Researcher: A loop glutamate stands out at this site on the fibronectin type-III domain of the receptor tyrosine kinase Tie-1, hydrogen-bonding to the backbone of three consecutive residues of the starting nanobody.

The target is: PPVPLAAPRLLTKQSRQLVVSPLVSFSGDGPISTVRLHYRPQDSTMDWSTIVVDPSENVTLMNLRPKTGYSVRVQLSRPGEGGEGAWGPPTLMTTDCPEP

The starting binder is: QVQLQESGGGLVQAGGSLRLSCAASGGTSSIGGMGWFRQAPGKEREFVAASFWFIDSTYYADSVRGRFTISRDNAKNTVYLEMNSLKPEDTAVYYCAAQSNNVMAKRSQYAYAFWGQGTQVTVSS

Computed backbone of the complex, before any changes:
């Protein structure tokens, strides 16, 4: 199963949105069929919010709180049974301050 | 709970046109975008088109670009798929689907949280 070697990459940010590139470098065999992305506010005890996407597609996280750090991580999966890999390292992505 | 209802499917000759509708009800304020997928017998479900409210963008699969047009009526929480120059390979069950307003991933069926029951489109040669 694939093991992510990096955290997902932030492409753009706004006060209430983050655009994230979900595919990361990994060890192990491919191809990667899907990516599961987790996010939640930093320092939250809440359950992760989850989205599943194709690896070639960027994800826009919307309706986020302004000036707020979000912990974000991904899990990569190969096709078929037993193809889900380990969770990769989380990274902090922070939304912009609101406009006056 | 959000419910989606498709209509407008049917049988049409190759080269013809159809217009599909998808009306959303129940909790529609939580919807950020709607789109269409299709599944032919023996094939995997594939993306057709989508429209997203707050980003004001539309997107089409390459196989339908120039022939299909997605449009929406925000007051009615309804999207339409105008299908022109239909081909036998367009034959499929067409599903309306919706994403919540918390995320956008244009083509990934896994990002669509709400699904209709589907409407059959058959294009005869």
């Amino acid at each position: 199963p694939p093991v992510p070697l990096a955290a997902p990459r932030l492409l753009t940010k706004q006060s209430r949105q983050l655009v994230v590139s979900p595919l990361v470098s990994f060890s192990g065999d491919g191809p990667i069929s899907t990516v599961r992305l987790h996010y939640r506010p930093q320092d939250s005890t809440m359950d992760w919010s989850t989205i599943v996407v194709d690896p070639s597609e960027n994800v826009t996280l919307m309706n986020l709180r302004p000036k707020t750090g979000y912990s974000v991580r991904v899990q990569l999966s190969r096709p078929g049974e037993g193809g889900e890999g380990a969770w990769g390292p989380p990274t902090l992505m922070t939304t912009d301050c609101p406009e006056p | 709970q959000v419910q989606l209802q498709e209509s407008g499917g049917g049988l049409v000759q190759a080269g013809g046109s159809l217009r599909l509708s998808c009306a959303a009800s129940g909790g529609t304020s939580s919807i950020g975008g709607m789109g269409w997928f299709r599944q032919a017998p023996g094939k995997e479900r594939e993306f057709v088109a989508a429209s997203f409210w707050f980003i004001d963008s539309t997107y089409y699969a390459d196989s339908v670009r120039g022939r299909f047009t997605i449009s929406r009526d925000n007051a009615k929480n309804t999207v339409y798929l105008e299908m022109n120059s239909l081909k036998p390979e367009d034959t499929a069950v067409y599903y309306c689907a919706a994403q919540s307003n918390n995320v956008m991933a244009k083509r990934s069926q896994y990002a669509y949280a709400f699904w209709g029951q589907g409407t059959q489109v058959t294009v005869s040669s």

Modeller: That is target E57, with each chain numbered sequentially, not by an antibody scheme. The binder's CDR3 also runs along target T60 to N63 and reaches I51 to D54. All structures and binding effects here are computed predictions, not laboratory measurements. Each design mutates the best so far, the template.

Researcher: Binder K106 and R107, in CDR3, both bond to target E57 through their backbones. Is predicted binding tighter or looser after K106I and R107Y?

Modeller: Much tighter, and this becomes the template. Both backbone bonds persist, Y107 lies against E57, and binder S108 gains a hydrogen bond to it. The added packing may help, but the mutations share the credit.

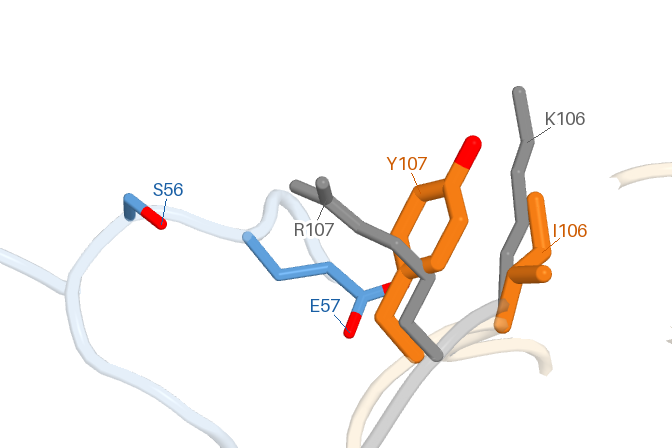
K106I and R107Y beside target S56 and E57, with old side chains gray, new ones orange and target residues blue. Dashes in these pictures mark polar contacts in a single prediction; the text follows the consensus of the predictions, so the two can differ.

Researcher: Binder I106 and Y107 both hold target E57. Is the I106L, Y107E design modelled as a stronger binder or a weaker one?

Modeller: A far weaker one, with no reliable bound arrangement. The new glutamate may repel E57, though the leucine could also contribute.

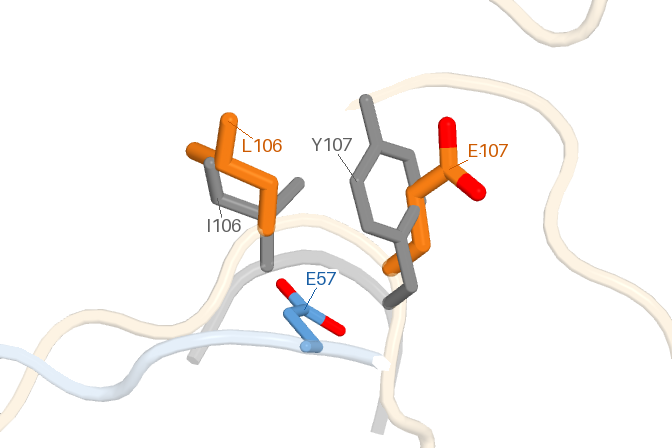
I106L and Y107E beside target E57.

Researcher: Binder F54, in CDR2, rests on target M62. Does F54W, with I106H and Y107V at the E57 contact, make the binder less effective?

Modeller: Yes, predicted binding is far poorer, and the binder has no dependable placement. Any of the three could be responsible.

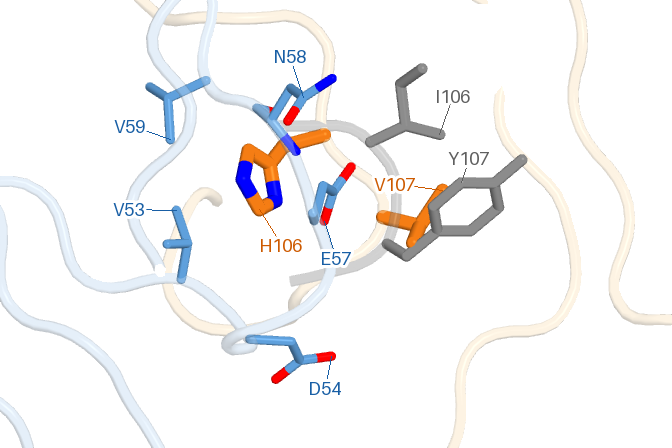
I106H and Y107V laid onto the template's pose, near target V53, D54 and E57.

Researcher: Binder M104 pairs backbones with target T60 and touches T60 and M62, while A105 grazes target V53, E57 and N58. Do M104F and A105S, with I106K beside E57, gain or lose affinity?

Modeller: They lose much predicted affinity, and no convincing complex emerges. Larger side chains at 104 and 105 might crowd the loop, but neither is isolated.

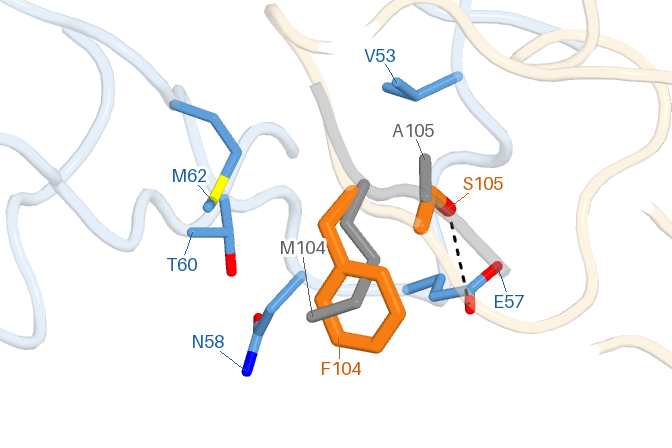
M104F and A105S near target V53, E57, N58, T60 and M62.

Researcher: Tighter or looser after M104I alone, at that same contact with target T60 and M62?

Modeller: Tighter in the prediction, so I104 joins the template. It keeps the backbone bond to T60 and the packing on M62. Isoleucine is beta-branched and favors an extended backbone, which may steady this strand-like pairing.

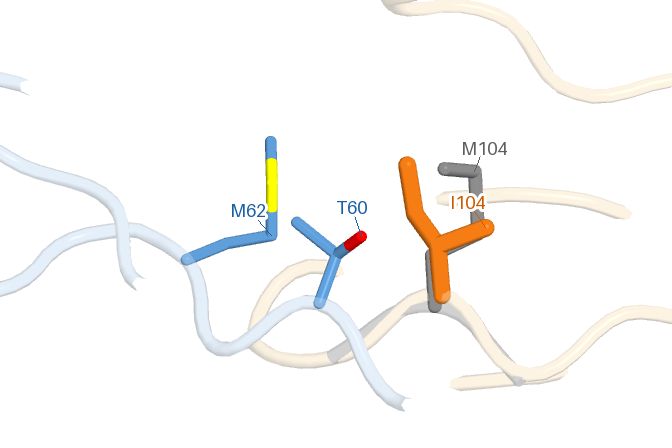
M104I beside target T60 and M62.

Researcher: F54Y adds a hydroxyl to the binder ring lying on target M62. Is a stronger or weaker binder expected?

Modeller: A much weaker one. Y54 still lies on M62, so the contacts do not explain the drop.

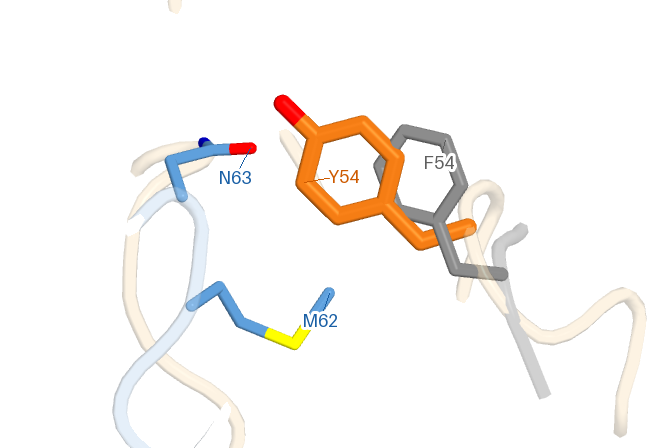
F54Y beside target M62 and N63.

Researcher: Binder I104 meets target T60 and M62, and Y107 leans on E57. Does reverting both, with I104M and Y107R, weaken predicted binding?

Modeller: Yes. The backbone bonds survive and M104 touches T60 and M62, but R107 lacks the packing on E57. Methionine already trails isoleucine at 104, so the arginine's share is uncertain.

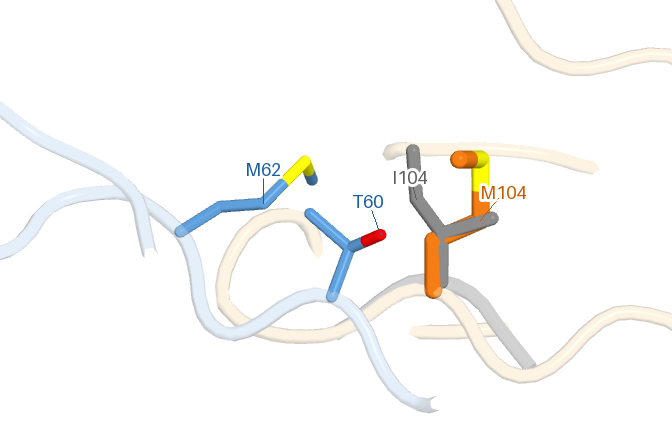
I104M beside target T60 and M62.

Researcher: Binder I106 holds target E57 through its backbone. Does I106K alone gain or lose affinity?

Modeller: It loses predicted affinity, although that bond remains. The side chain therefore seems to matter indirectly, perhaps because isoleucine shapes the loop better than flexible lysine.

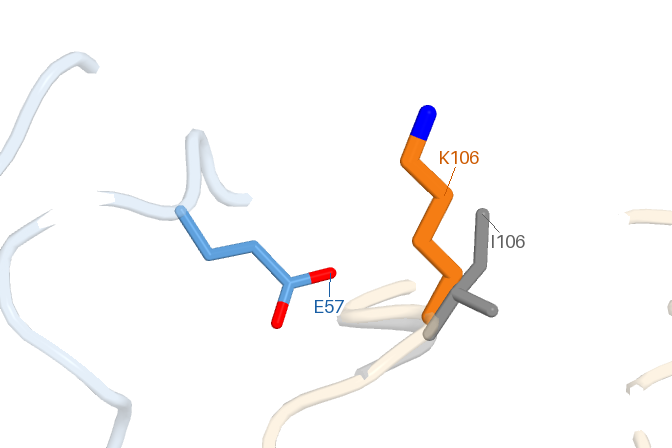
I106K beside target E57.

Researcher: Binder F54 touches target M62, V103 touches target I51, and Q109 has no lasting contact. Tighter or looser after F54Y, V103Y and Q109R?

Modeller: Tighter, as modelled, and all three enter the template. Y54 stays on M62 and Y103 on I51, while R109 finds no regular partner. The larger ring at 103 may cover hydrophobic I51 better, but it is not isolated. The combination improves even though F54Y alone is unfavorable.

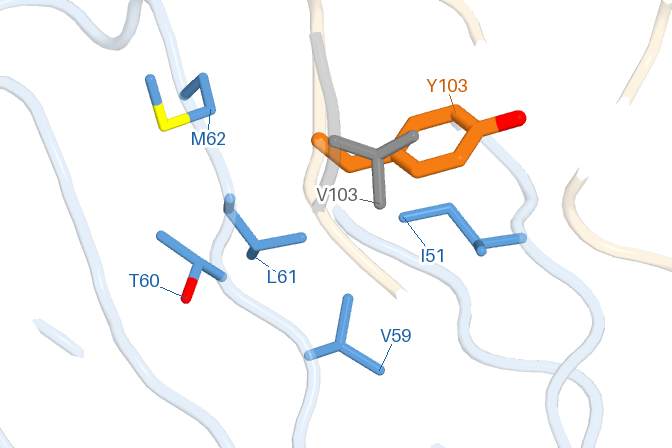
V103Y near target I51 and V59 to M62.

Researcher: Y54L replaces the binder ring on target M62 with an aliphatic side chain. Stronger or weaker?

Modeller: Neither; predicted binding is about equal, and the template keeps Y54. Leucine only brushes M62, suggesting that close packing here is dispensable in this background.

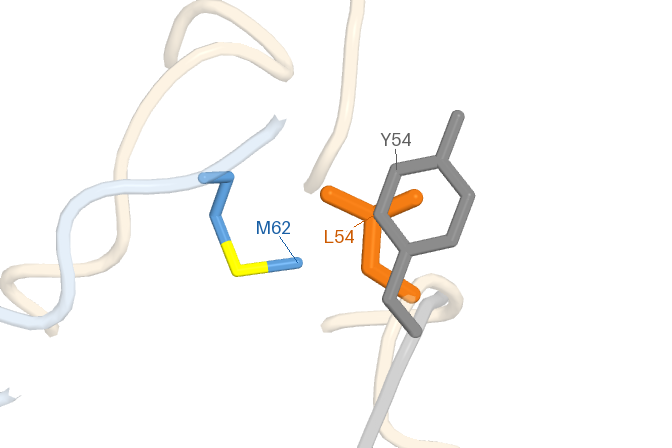
Y54L beside target M62.

Researcher: Binder S108 sits against target V53 and hydrogen-bonds to E57 and the backbone of D54. Does S108V, with I106L at the neighboring E57 contact, make binding less effective?

Modeller: Yes, far less in the prediction, which gives no trustworthy pose. Valine adds bulk and lacks serine's hydroxyl, plausibly breaking that network, though I106L may contribute.

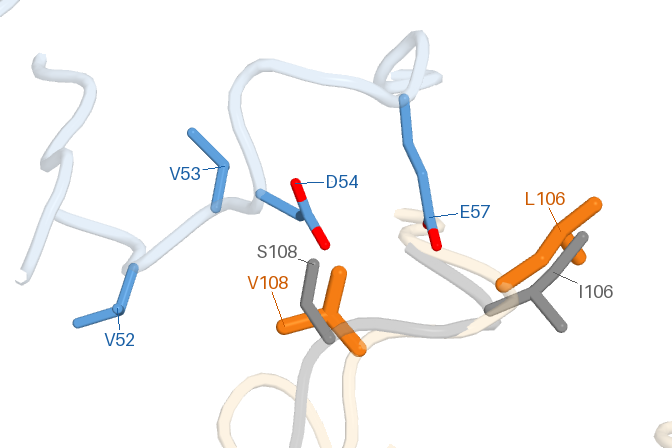
S108V and I106L near target V52, V53, D54 and E57.

Researcher: Binder Y54, Y103 and Y107 rest on target M62, I51 and E57, respectively. Is affinity gained or lost with Y54F, Y103N and Y107F?

Modeller: Predicted affinity falls sharply, and the binder's position becomes uncertain. Small, polar asparagine seems a poor partner for I51, but two other hydroxyls disappear at once.

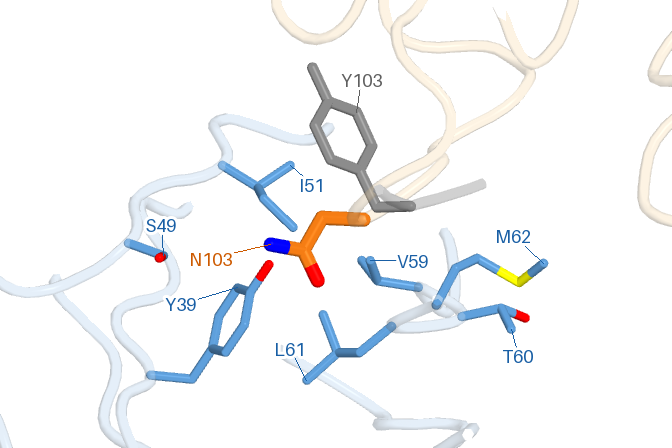
Y103N laid onto the template's pose, near target Y39, I51 and V59 to M62.

Researcher: Binder Y107 and S108 both engage target E57, and the serine also meets V53 and D54. Tighter or looser after Y107R and S108T?

Modeller: Much looser, as computed. R107 forms a salt bridge with E57, yet T108 touches V53 and D54 without serine's hydrogen bonds, and binder A111 loses its backbone bond to target V52. Threonine's extra methyl may displace the loop, costing more than the charge pair returns.

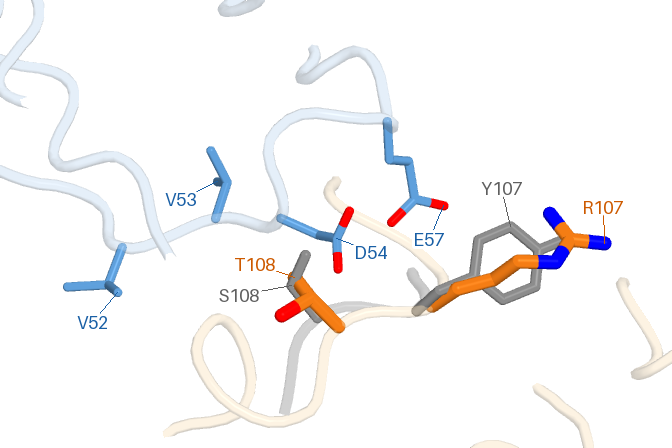
Y107R and S108T near target V52, V53, D54 and E57.

Researcher: Y103V, I104M and I106K restore starting residues where the binder meets target I51, T60, M62 and E57. Is that a stronger or weaker design?

Modeller: Its predicted binding is far weaker. The same contacts remain, so they offer no explanation, but the result agrees with the individual preferences for isoleucine at 104 and 106.

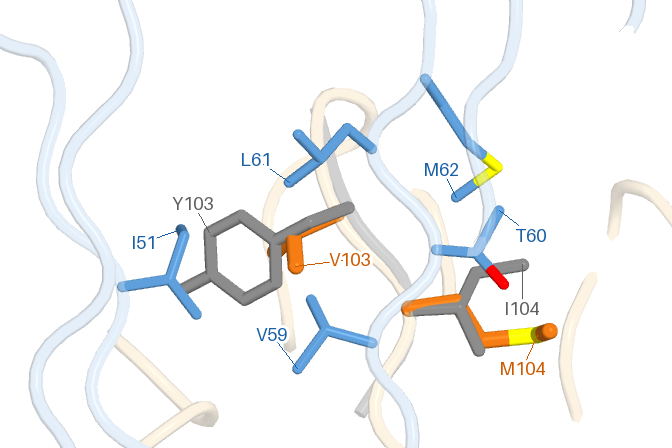
Y103V and I104M near target I51, T60 and M62.

Researcher: Binder Y103 covers target I51, and S108 bonds to target D54 and E57. Do Y103V and S108D impair binding?

Modeller: Yes, severely in the prediction, with no credible complex. Aspartate would bring negative charge near two acidic target residues, a likely penalty, although the ring at 103 is lost too.

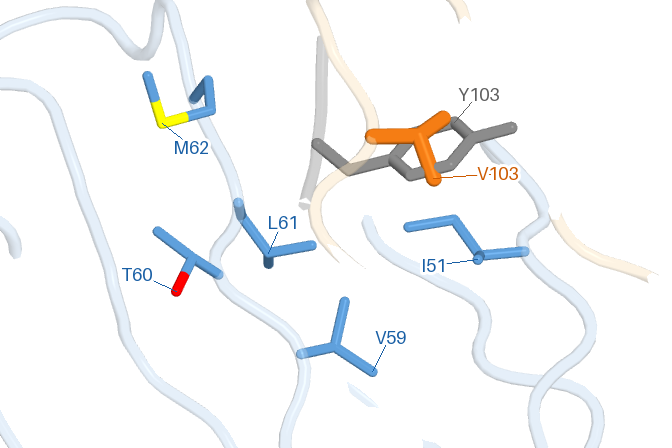
Y103V laid onto the template's pose, near target I51 and V59 to M62.

Researcher: S108R alone puts a positive charge where the serine meets target V53, D54 and E57. Does it gain or lose affinity?

Modeller: It loses a great deal of predicted affinity and has no settled pose. Despite its complementary charge, arginine is probably too large to take serine's place.

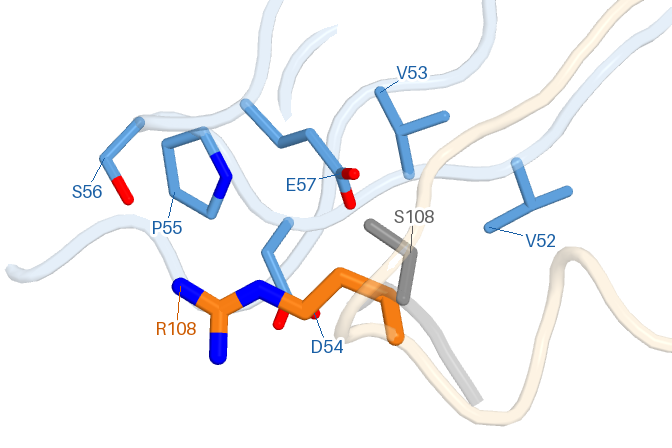
S108R laid onto the template's pose, near target V52 to E57.

Researcher: Tighter or looser after Y103V and S108H, replacing the ring on target I51 and the serine bonded to D54 and E57?

Modeller: Far looser by prediction, with no clear binding mode. Histidine can form hydrogen bonds, but its ring may not fit there. Y103V prevents assigning the whole loss to it.

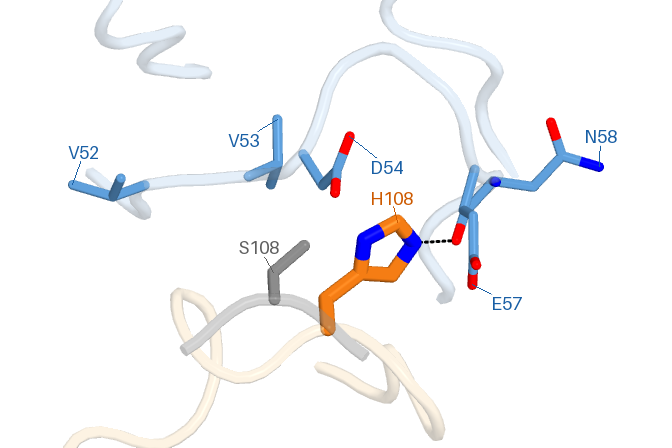
S108H near target V53, D54, E57 and N58.

Researcher: Y103V, I104M and Y107R alter the packing on target I51, T60, M62 and E57. Is the expected binder stronger or weaker?

Modeller: Much weaker. V103 still touches I51 and the backbone bonds hold, but M104 no longer rests on M62, nor R107 on E57. Several losses of packing may add up.

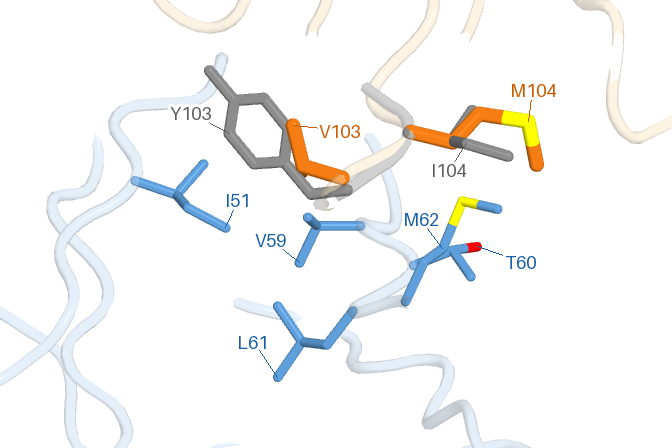
Y103V and I104M near target I51 and V59 to M62.

Researcher: Binder N101 bonds through its backbone to target N63. Does N101P, with Y103V at target I51 and I104F at T60 and M62, make binding less effective?

Modeller: Yes, predicted binding is far worse. All three positions keep those contacts, yet binder S108 loses a hydrogen bond to target E57. A change in shape may travel along the loop, though no single mutation can be blamed.

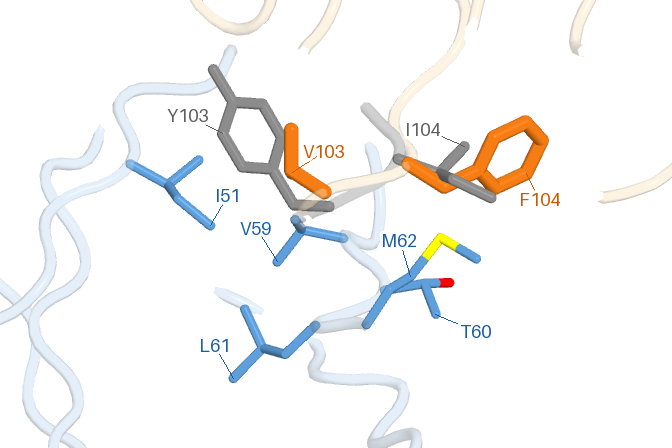
Y103V and I104F near target I51, T60 and M62.

Researcher: Which design is best overall?

Modeller: The one carrying F54Y, V103Y, M104I, K106I, R107Y and Q109R. It is predicted to bind far better than the start, with a confidently modelled interface.

Its sequence is: QVQLQESGGGLVQAGGSLRLSCAASGGTSSIGGMGWFRQAPGKEREFVAASFWYIDSTYYADSVRGRFTISRDNAKNTVYLEMNSLKPEDTAVYYCAAQSNNYIAIYSRYAYAFWGQGTQVTVSS

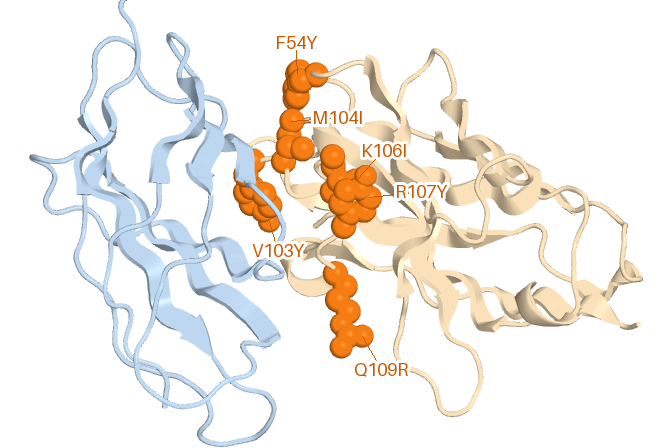
The whole final complex, with the target pale blue, the binder pale orange and side chains that differ from the start as orange spheres.

Researcher: What does this target want from a binder?

Modeller: The predictions favor a CDR3 that grips through its backbone: binder N101 to target N63, N102 to M62, I104 to T60, A111 to V52, and residues 106 to 108 to E57. Isoleucine is preferred to methionine at 104 and to lysine at 106, possibly because it holds that backbone in shape.

They also favor tyrosines at 103 and 107, against target I51 and E57, although that evidence comes only from combined mutations. Binder Y110 lies on target T34 and V52 but is never varied. Position 54, beside target M62, depends on its background, and R109 has no established role.

The most consistent preference is for small, hydrogen-bonding serine at 108, since every design that replaces it is predicted to bind far worse. The predictions argue against bulk or branching there, more tentatively against acidic residues near target E57, and against giving up serine's hydrogen bonds for a positive charge beside that glutamate.